# Mutating a minibinder against the Troedvirus tail fiber protein

The target is the tail fiber protein from Troedvirus: MPLIEETYQMSNAHKFNISLEATVVTAQTAVDQLTVARAAVKVAATTKAGLAKMEGLRGDKKYLNDLFRSDKSNEEVIVQILRNGLRQVIGELAGEASDSEQTVRFGNISVKVRE

The starting minibinder is: MSPADRAAVEQLIRILEAYLAAQSSPSRFLSPIVRWGLTWAALAALEEASPDDREAMRDLAEEILEEGGFDPEEVREALDEIFGAADDDDDDDD

Folding the sequences together gives this model.
């Protein structure tokens, strides 16, 4: 006779590795708009008032400001924006896929540039 | 209005034109980021002008953009975004 007096909640966890490839095509008009915005932010960084406001930035706003002001090409900047955006969109699918009977969680979502 | 404040209004108008163009962009990932960057550039332009003139600068920019053919509701929304951000940043308590 088994002596398990308290039935432990069994974990019915199912673990997967998911891999997909994505292609994002950016219209030239969107690239041109990024060019204009980066130029404007770089000009703002040449003034004392602009620098003071930028030094107050925190978190994602600081990251984006630093990215705009960097020496990175528009292509490199777009790739970083897309990597973060894709991570966010994919992460949101976990909530959409979950319900009262099944919880979906994603671990670290890796978005890497492919050749 | 002083020559410095007039130059600031002209810069603000150019930034707002770019903002409105980005606002009509369907890009899910880039348009919000572009608009955010342009908001910062607009805030810097406002800091170049007298704080006492900000309300007059807003009114003038709104008039010029509407006369230039931009949709009045879009212009108002863009101005609300930019001037609202200026109020938040200027009033930040820490």
């Amino acid at each position: 006779m088994p002596l398990i007096e308290e039935t432990y909640q069994m974990s019915n966890a199912h673990k997967f590795n998911i891999s997909l490839e994505a292609t994002v095509v950016t219209a030239q008009t969107a690239v041109d708009q990024l060019t204009v915005a980066r130029a404007a932010v770089k000009v703002a960084a040449t003034t004392k008032a602009g620098l003071a406001k930028m030094e107050g930035l925190r978190g994602d706003k600081k990251y984006l400001n630093d990215l705009f002001r960097s020496d990175k090409s528009n292509e490199e900047v777009i790739v970083q924006i897309l990597r973060n955006g894709l991570r966010q969109v994919i992460g949101e699918l976990a909530g959409e896929a979950s319900d009262s009977e099944q919880t979906v969680r994603f671990g670290n979502i890796s978005v890497k540039v492919r050749e | 209005m002083s020559p410095a404040d007039r130059a600031a209004v002209e810069q603000l108008i150019r930034i707002l034109e770019a903002y409105l163009a980005a606002q009509s962009s369907p890009s899910r990932f880039l348009s919000p980021i572009v608009r955010w960057g342009l908001t910062w550039a607009a805030l810097a332009a406002l800091e170049e002008a007298s704080p006492d003139d900000r309300e007059a600068m807003r009114d003038l920019a709104e008039e010029i953009l509407e006369e230039g053919g931009f949709d009045p509701e879009e212009v108002r929304e863009a101005l609300d975004e930019i001037f609202g951000a200026a109020d938040d940043d200027d009033d930040d308590d820490d």

All structures and binding changes described here come from computational modelling, not from measurement.

## Alanine 22 to arginine

Mutating the binder's alanine 22 to arginine has the predicted consequence of greatly weakening binding. Ala22, in the first helix, only grazes the target's Gln33, and with arginine there the complex has no reliable placement. A long, charged side chain may not fit at this edge, so we keep the starting design.

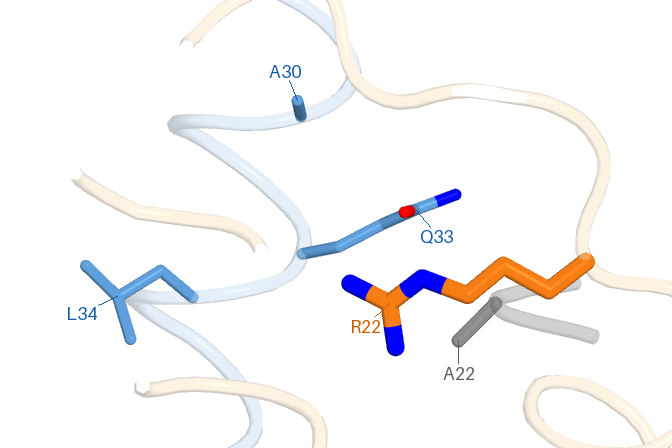
Alanine 22 to arginine, laid onto the earlier pose, with the old side chain gray, the new one orange and target Ala30, Gln33 and Leu34 blue. Dashes in these pictures mark polar contacts in a single prediction; a bond that most other predictions lack is treated as absent in the text.

## Alanine 21 to lysine

The next candidate changes alanine 21 to lysine, and its predicted binding is stronger than that of the starting design. Ala21 makes a backbone hydrogen bond to target Gln33, whereas Lys21 only brushes that residue. Farther away, binder Glu48 gains a hydrogen bond to the backbone of target Ala49. The local contacts do not explain the gain, but this becomes the best design so far.

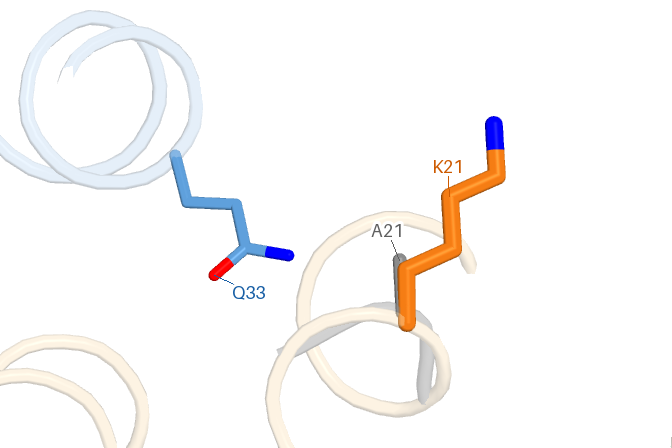
Alanine 21 to lysine, beside target Gln33.

## Isoleucine 33 to valine and glycine 37 to alanine

With isoleucine 33 changed to valine and glycine 37 to alanine, the binder's modelled hold on the target is stronger. Both sit in the second helix. Val33 keeps the isoleucine's packing against target Leu64, Phe68 and Ile81. Gly37 hardly reaches target Val41 and Phe68, while the new alanine rests against Phe68.

Binder Val34 also picks up target Ala37. The added methyl at position 37 could fill a gap and steady the helix, but we cannot divide the credit between the mutations. Both are carried forward.

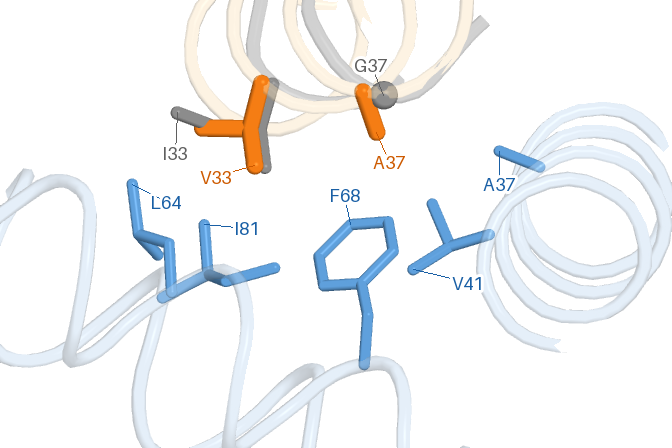
Isoleucine 33 to valine and glycine 37 to alanine, with target Ala37, Val41, Leu64, Phe68 and Ile81.

## Glutamate 48 to arginine

The modelled complex suggests that glutamate 48 to arginine loosens binding relative to the best design so far. From the second helix, Glu48 lies against target Thr47 and Ala49 and hydrogen-bonds to the Ala49 backbone. Arginine keeps only Thr47, although binder Trp36 gains target Leu57. A carboxylate can accept a bond from a backbone amide and arginine cannot, which plausibly explains the loss. Glu48 stays.

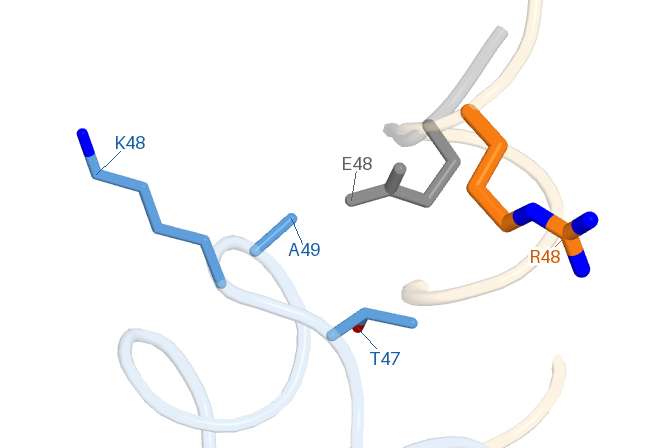
Glutamate 48 to arginine, near target Thr47, Lys48 and Ala49.

## Valine 34 to alanine

Changing valine 34 to alanine results in much weaker predicted binding. The binder's Val34 sits snugly against target Gln33, Leu34 and Ala37, while alanine just skims Gln33 and Ala37. Removing the branched side chain probably leaves a hollow in the packing, and we keep the valine.

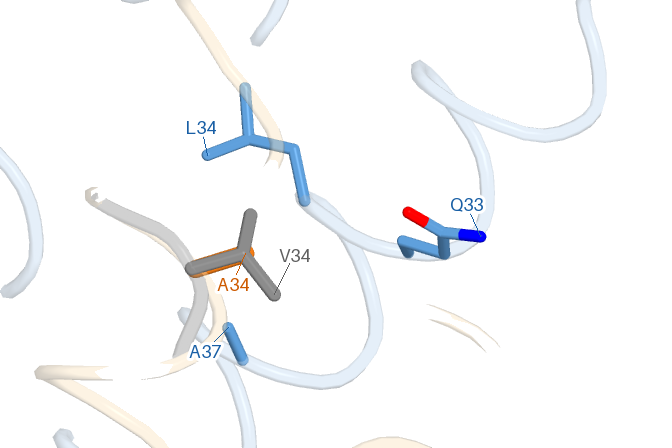
Valine 34 to alanine, facing target Gln33, Leu34 and Ala37.

## Glutamine 11 to arginine

For glutamine 11 to arginine, computed binding is stronger than that of the best design so far. This first-helix position is peripheral: glutamine brushes target Ala40 and Val43, and arginine brushes Val43 and Thr47.

Binder Glu48 adds a hydrogen bond to the backbone of target Lys48. Meanwhile, binder Val34 loses target Ala37, binder Trp36 loses target Leu64, and Lys21 lacks the backbone bond to target Gln33, which comes and goes between models. These mixed changes offer no clear explanation. Arg11 is carried forward.

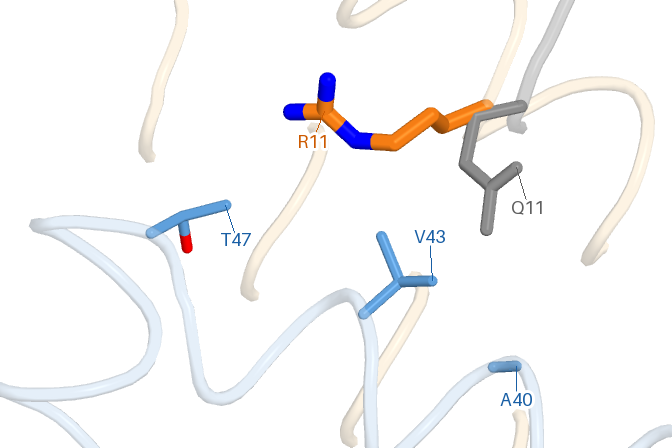
Glutamine 11 to arginine, near target Ala40, Val43 and Thr47.

## Arginine 11 to lysine and phenylalanine 29 to leucine

In the candidate combining arginine 11 to lysine with phenylalanine 29 to leucine, the binder's predicted hold is weaker. Lys11 makes the same glancing contacts as arginine. Phe29, in a binder loop, covers target Leu82, Gly85, Leu86 and Val89, and the smaller leucine no longer reaches Val89.

Binder Leu30 also loses target Ile78, and Glu48 loses its bonds to the target backbone. Gains elsewhere, including a salt bridge from binder Asp89 to target Lys53, apparently do not compensate. Poorer coverage of the hydrophobic patch is a reasonable suspect, but neither mutation is isolated, and neither is kept.

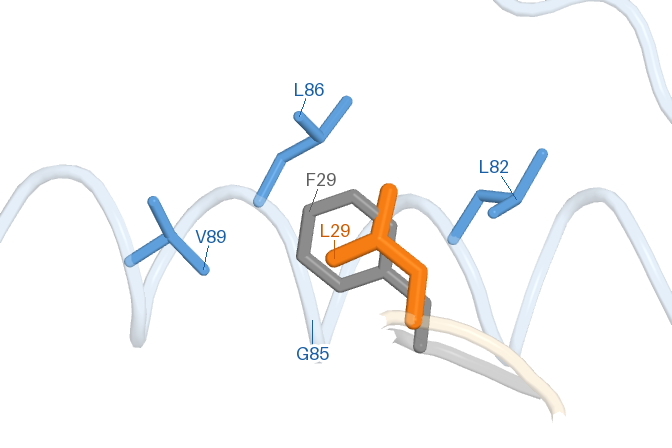
Phenylalanine 29 to leucine, against target Leu82, Gly85, Leu86 and Val89.

## Valine 34 to isoleucine and leucine 38 to asparagine

Modelling suggests that valine 34 to isoleucine, together with leucine 38 to asparagine, loosens binding severely. Beforehand, binder Val34 contacts target Gln33 and Leu34, and Leu38, a helical turn along, contacts target Ala37. Afterwards the pose is too uncertain to read. Added bulk or added polarity could be responsible, and we drop both mutations.

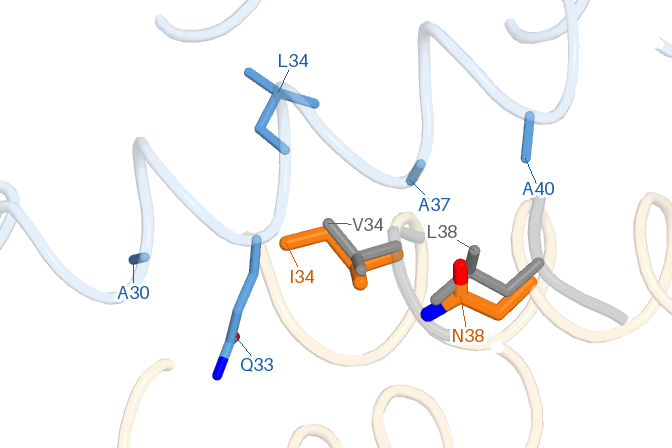
Valine 34 to isoleucine and leucine 38 to asparagine, with target Ala30, Gln33, Leu34, Ala37 and Ala40.

## Alanine 22 to tyrosine

The predicted effect of alanine 22 to tyrosine is much weaker binding. Where alanine scarcely meets target Gln33, tyrosine leans on it and makes a backbone hydrogen bond, and binder Trp36 gains target Asn65. The added contacts do not explain the outcome. Since arginine also fares badly here, I infer that the position prefers a small residue. Ala22 stays.

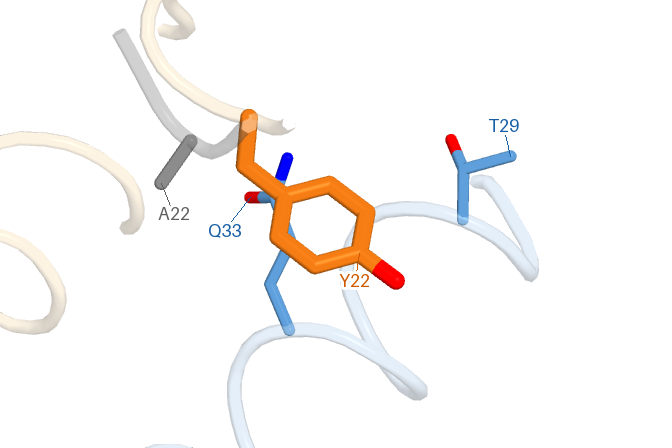
Alanine 22 to tyrosine, beside target Thr29 and Gln33.

## Leucine 38 to asparagine and alanine 78 to valine

Here leucine 38 to asparagine is paired with alanine 78 to valine, and predicted binding falls far below that of the best design so far. Asn38 still lies against target Ala37, while binder position 78, in the fourth helix, makes no lasting target contact with either side chain.

Binder Trp36 gains target Leu64 and Asn65, and Glu48 loses its bond to target Lys48. Suspicion falls on the polar amide facing a nonpolar surface, though Val78 could affect the binder's fold. Neither mutation is kept.

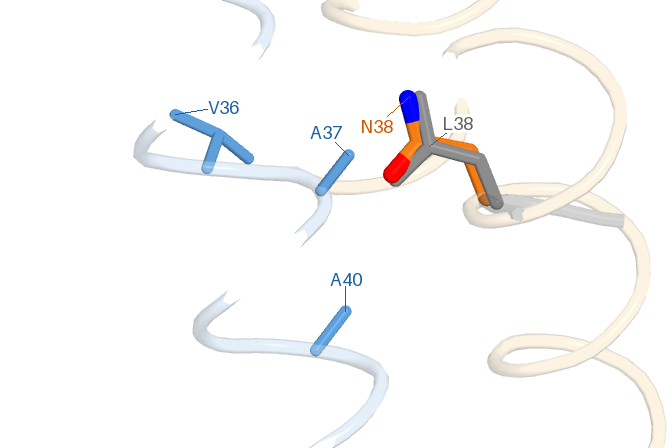
Leucine 38 to asparagine, near target Val36, Ala37 and Ala40.

## Alanine 85 to glutamate

With alanine 85 changed to glutamate, the binder's computed hold is essentially unchanged. Neither side chain at this fourth-helix position engages the target steadily, so the new charge probably has little to act on. We leave Ala85 in place.

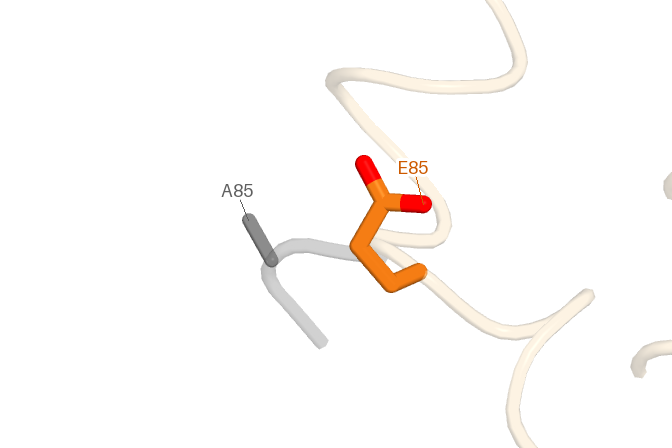
Alanine 85 to glutamate, with the old binder laid onto the new pose and no target residue near enough to draw.

## Valine 33 to alanine and alanine 85 to glutamate

The model suggests that valine 33 to alanine, combined with alanine 85 to glutamate, makes little difference to binding. Glu85 again makes no stable contact. Binder Ala33 keeps target Leu64 and Phe68 but loses Ile81, as does binder Leu30.

In exchange, binder Leu30, Val34 and Trp36 gain target Leu34, Ala37 and Leu64, respectively. This repacking may offset the smaller side chain. The best design so far stands.

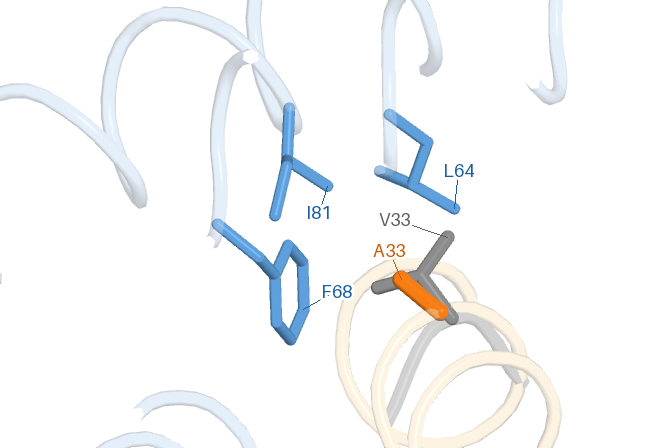
Valine 33 to alanine, facing target Leu64, Phe68 and Ile81.

## Valine 34 to isoleucine

On its own, valine 34 to isoleucine leaves predicted binding about the same. Isoleucine meets target Gln33 and Leu34 just as valine does. Binder Trp40 trades target Asn65 for Gly50, and binder Leu43 gains target Lys53. The site seems to accept either branched side chain, which points to Asn38 as the trouble in their earlier pairing. We retain Val34.

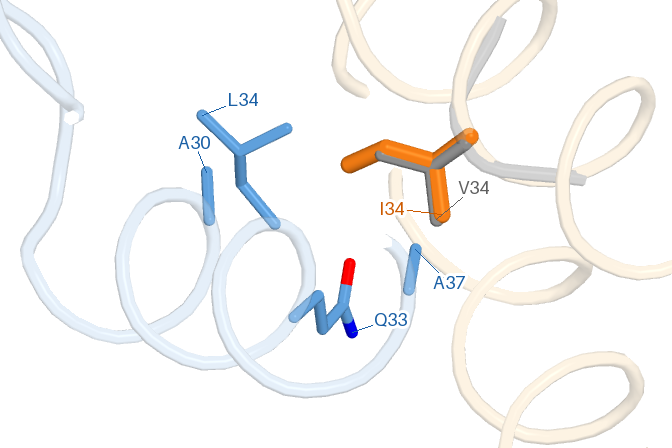
Valine 34 to isoleucine, with target Ala30, Gln33, Leu34 and Ala37.

## Valine 33 to alanine

Taking valine 33 to alanine alone, modelled binding is on par with that of the best design so far. Again binder positions 30 and 33 lose target Ile81 while Ala33 keeps Leu64 and Phe68, and binder Trp36 gains target Leu64 and Asn65. The valine's extra carbons appear dispensable, but removing them brings no advantage, so Val33 stays.

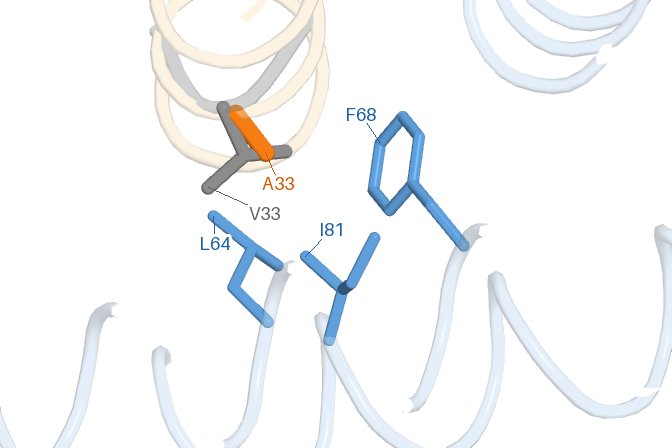
Valine 33 to alanine, near target Leu64, Phe68 and Ile81.

## Leucine 38 to asparagine

With only leucine 38 changed to asparagine, the binder's predicted hold is far weaker. The leucine's packing on target Ala37 gives way to a complex with no dependable pose. This mutation is therefore sufficient to account for both poor pairings that contain it. Asparagine is costly to bury and less comfortable in a helix, and either property could matter. Leu38 stays.

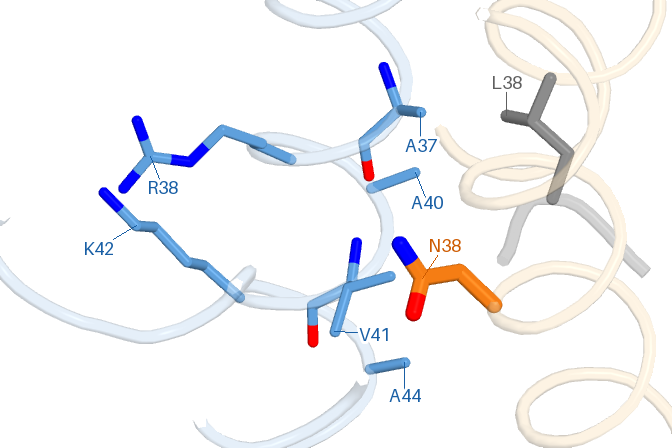
Leucine 38 to asparagine, laid onto the earlier pose, near target Ala37, Arg38, Ala40 and Val41.

## Alanine 44 to valine

The modelled complex indicates that alanine 44 to valine does not appreciably change binding. The binder's Ala44, in the second helix, only grazes target Ala44, Ala49, Gly50 and Lys53, whereas valine presses against Ala44, Ala49 and Gly50.

Among other shifts, binder Trp40 loses target Asn65 and Glu48 loses its bond to target Lys48. The gains and losses may cancel, and we keep the alanine.

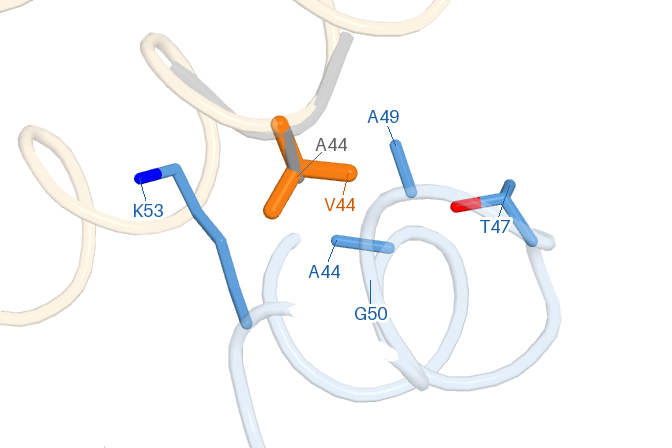
Alanine 44 to valine, with target Ala44, Thr47, Ala49, Gly50 and Lys53.

## Arginine 11 to tyrosine

Changing arginine 11 to tyrosine weakens predicted binding. The ring settles against target Val43, where arginine only brushes Val43 and Thr47, and the contact with target Asn65 passes from binder Trp40 to Trp36. Closer packing does not explain the loss, so something about arginine's charge or reach may matter. Arg11 stays.

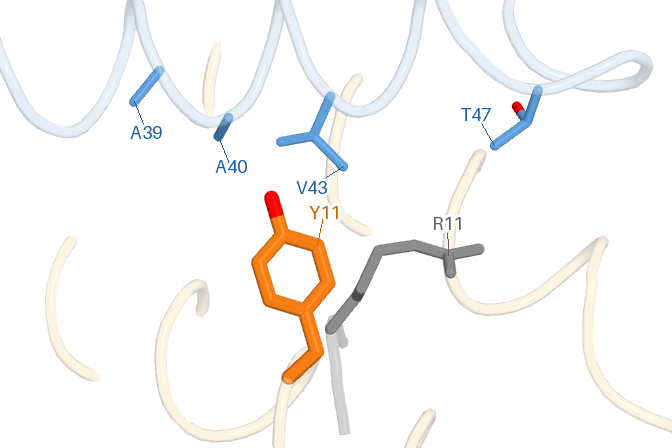
Arginine 11 to tyrosine, near target Ala39, Ala40, Val43 and Thr47.

## What the predictions favor

The best design overall carries glutamine 11 to arginine, alanine 21 to lysine, isoleucine 33 to valine and glycine 37 to alanine. Its interface is confidently modelled, and its predicted binding is far stronger than that of the starting design.

Its sequence is: MSPADRAAVERLIRILEAYLKAQSSPSRFLSPVVRWALTWAALAALEEASPDDREAMRDLAEEILEEGGFDPEEVREALDEIFGAADDDDDDDD

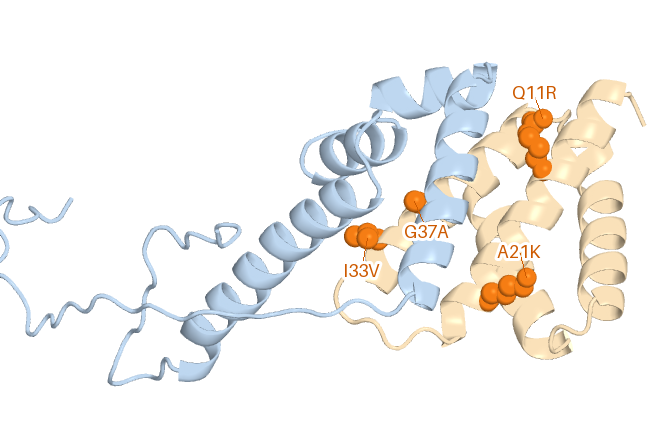
The final complex, with the target pale blue, the binder pale orange and side chains that differ from the start as orange spheres.

The predictions favor a largely hydrophobic face, built from the binder's second helix and the preceding loop. Phe29 covers the target patch from Leu82 to Val89, and Leu30 meets target Ile78 and Ile81. Val33 and Ala37 converge on target Phe68, with alanine also tolerated at position 33. Position 34 wants valine or isoleucine against target Gln33 and Leu34, and position 38 prefers leucine to asparagine against target Ala37.

Binder Trp36 lies on target Lys61, Ala41 on target Ala40, and Trp40 across a surface including target Lys53, Met54 and Leu57. Binder Glu47 forms a salt bridge with target Lys53. These four are never mutated, so their importance is inferred from contacts alone.

At the margins, the models favor binder Glu48 bonding to the target backbone at Lys48 and Ala49, along with Arg11 and Lys21, whose benefits remain unexplained. They argue against large residues at binder position 22, alanine at 34, asparagine at 38, arginine at 48 and tyrosine at 11, even where a mutation adds contact with the target.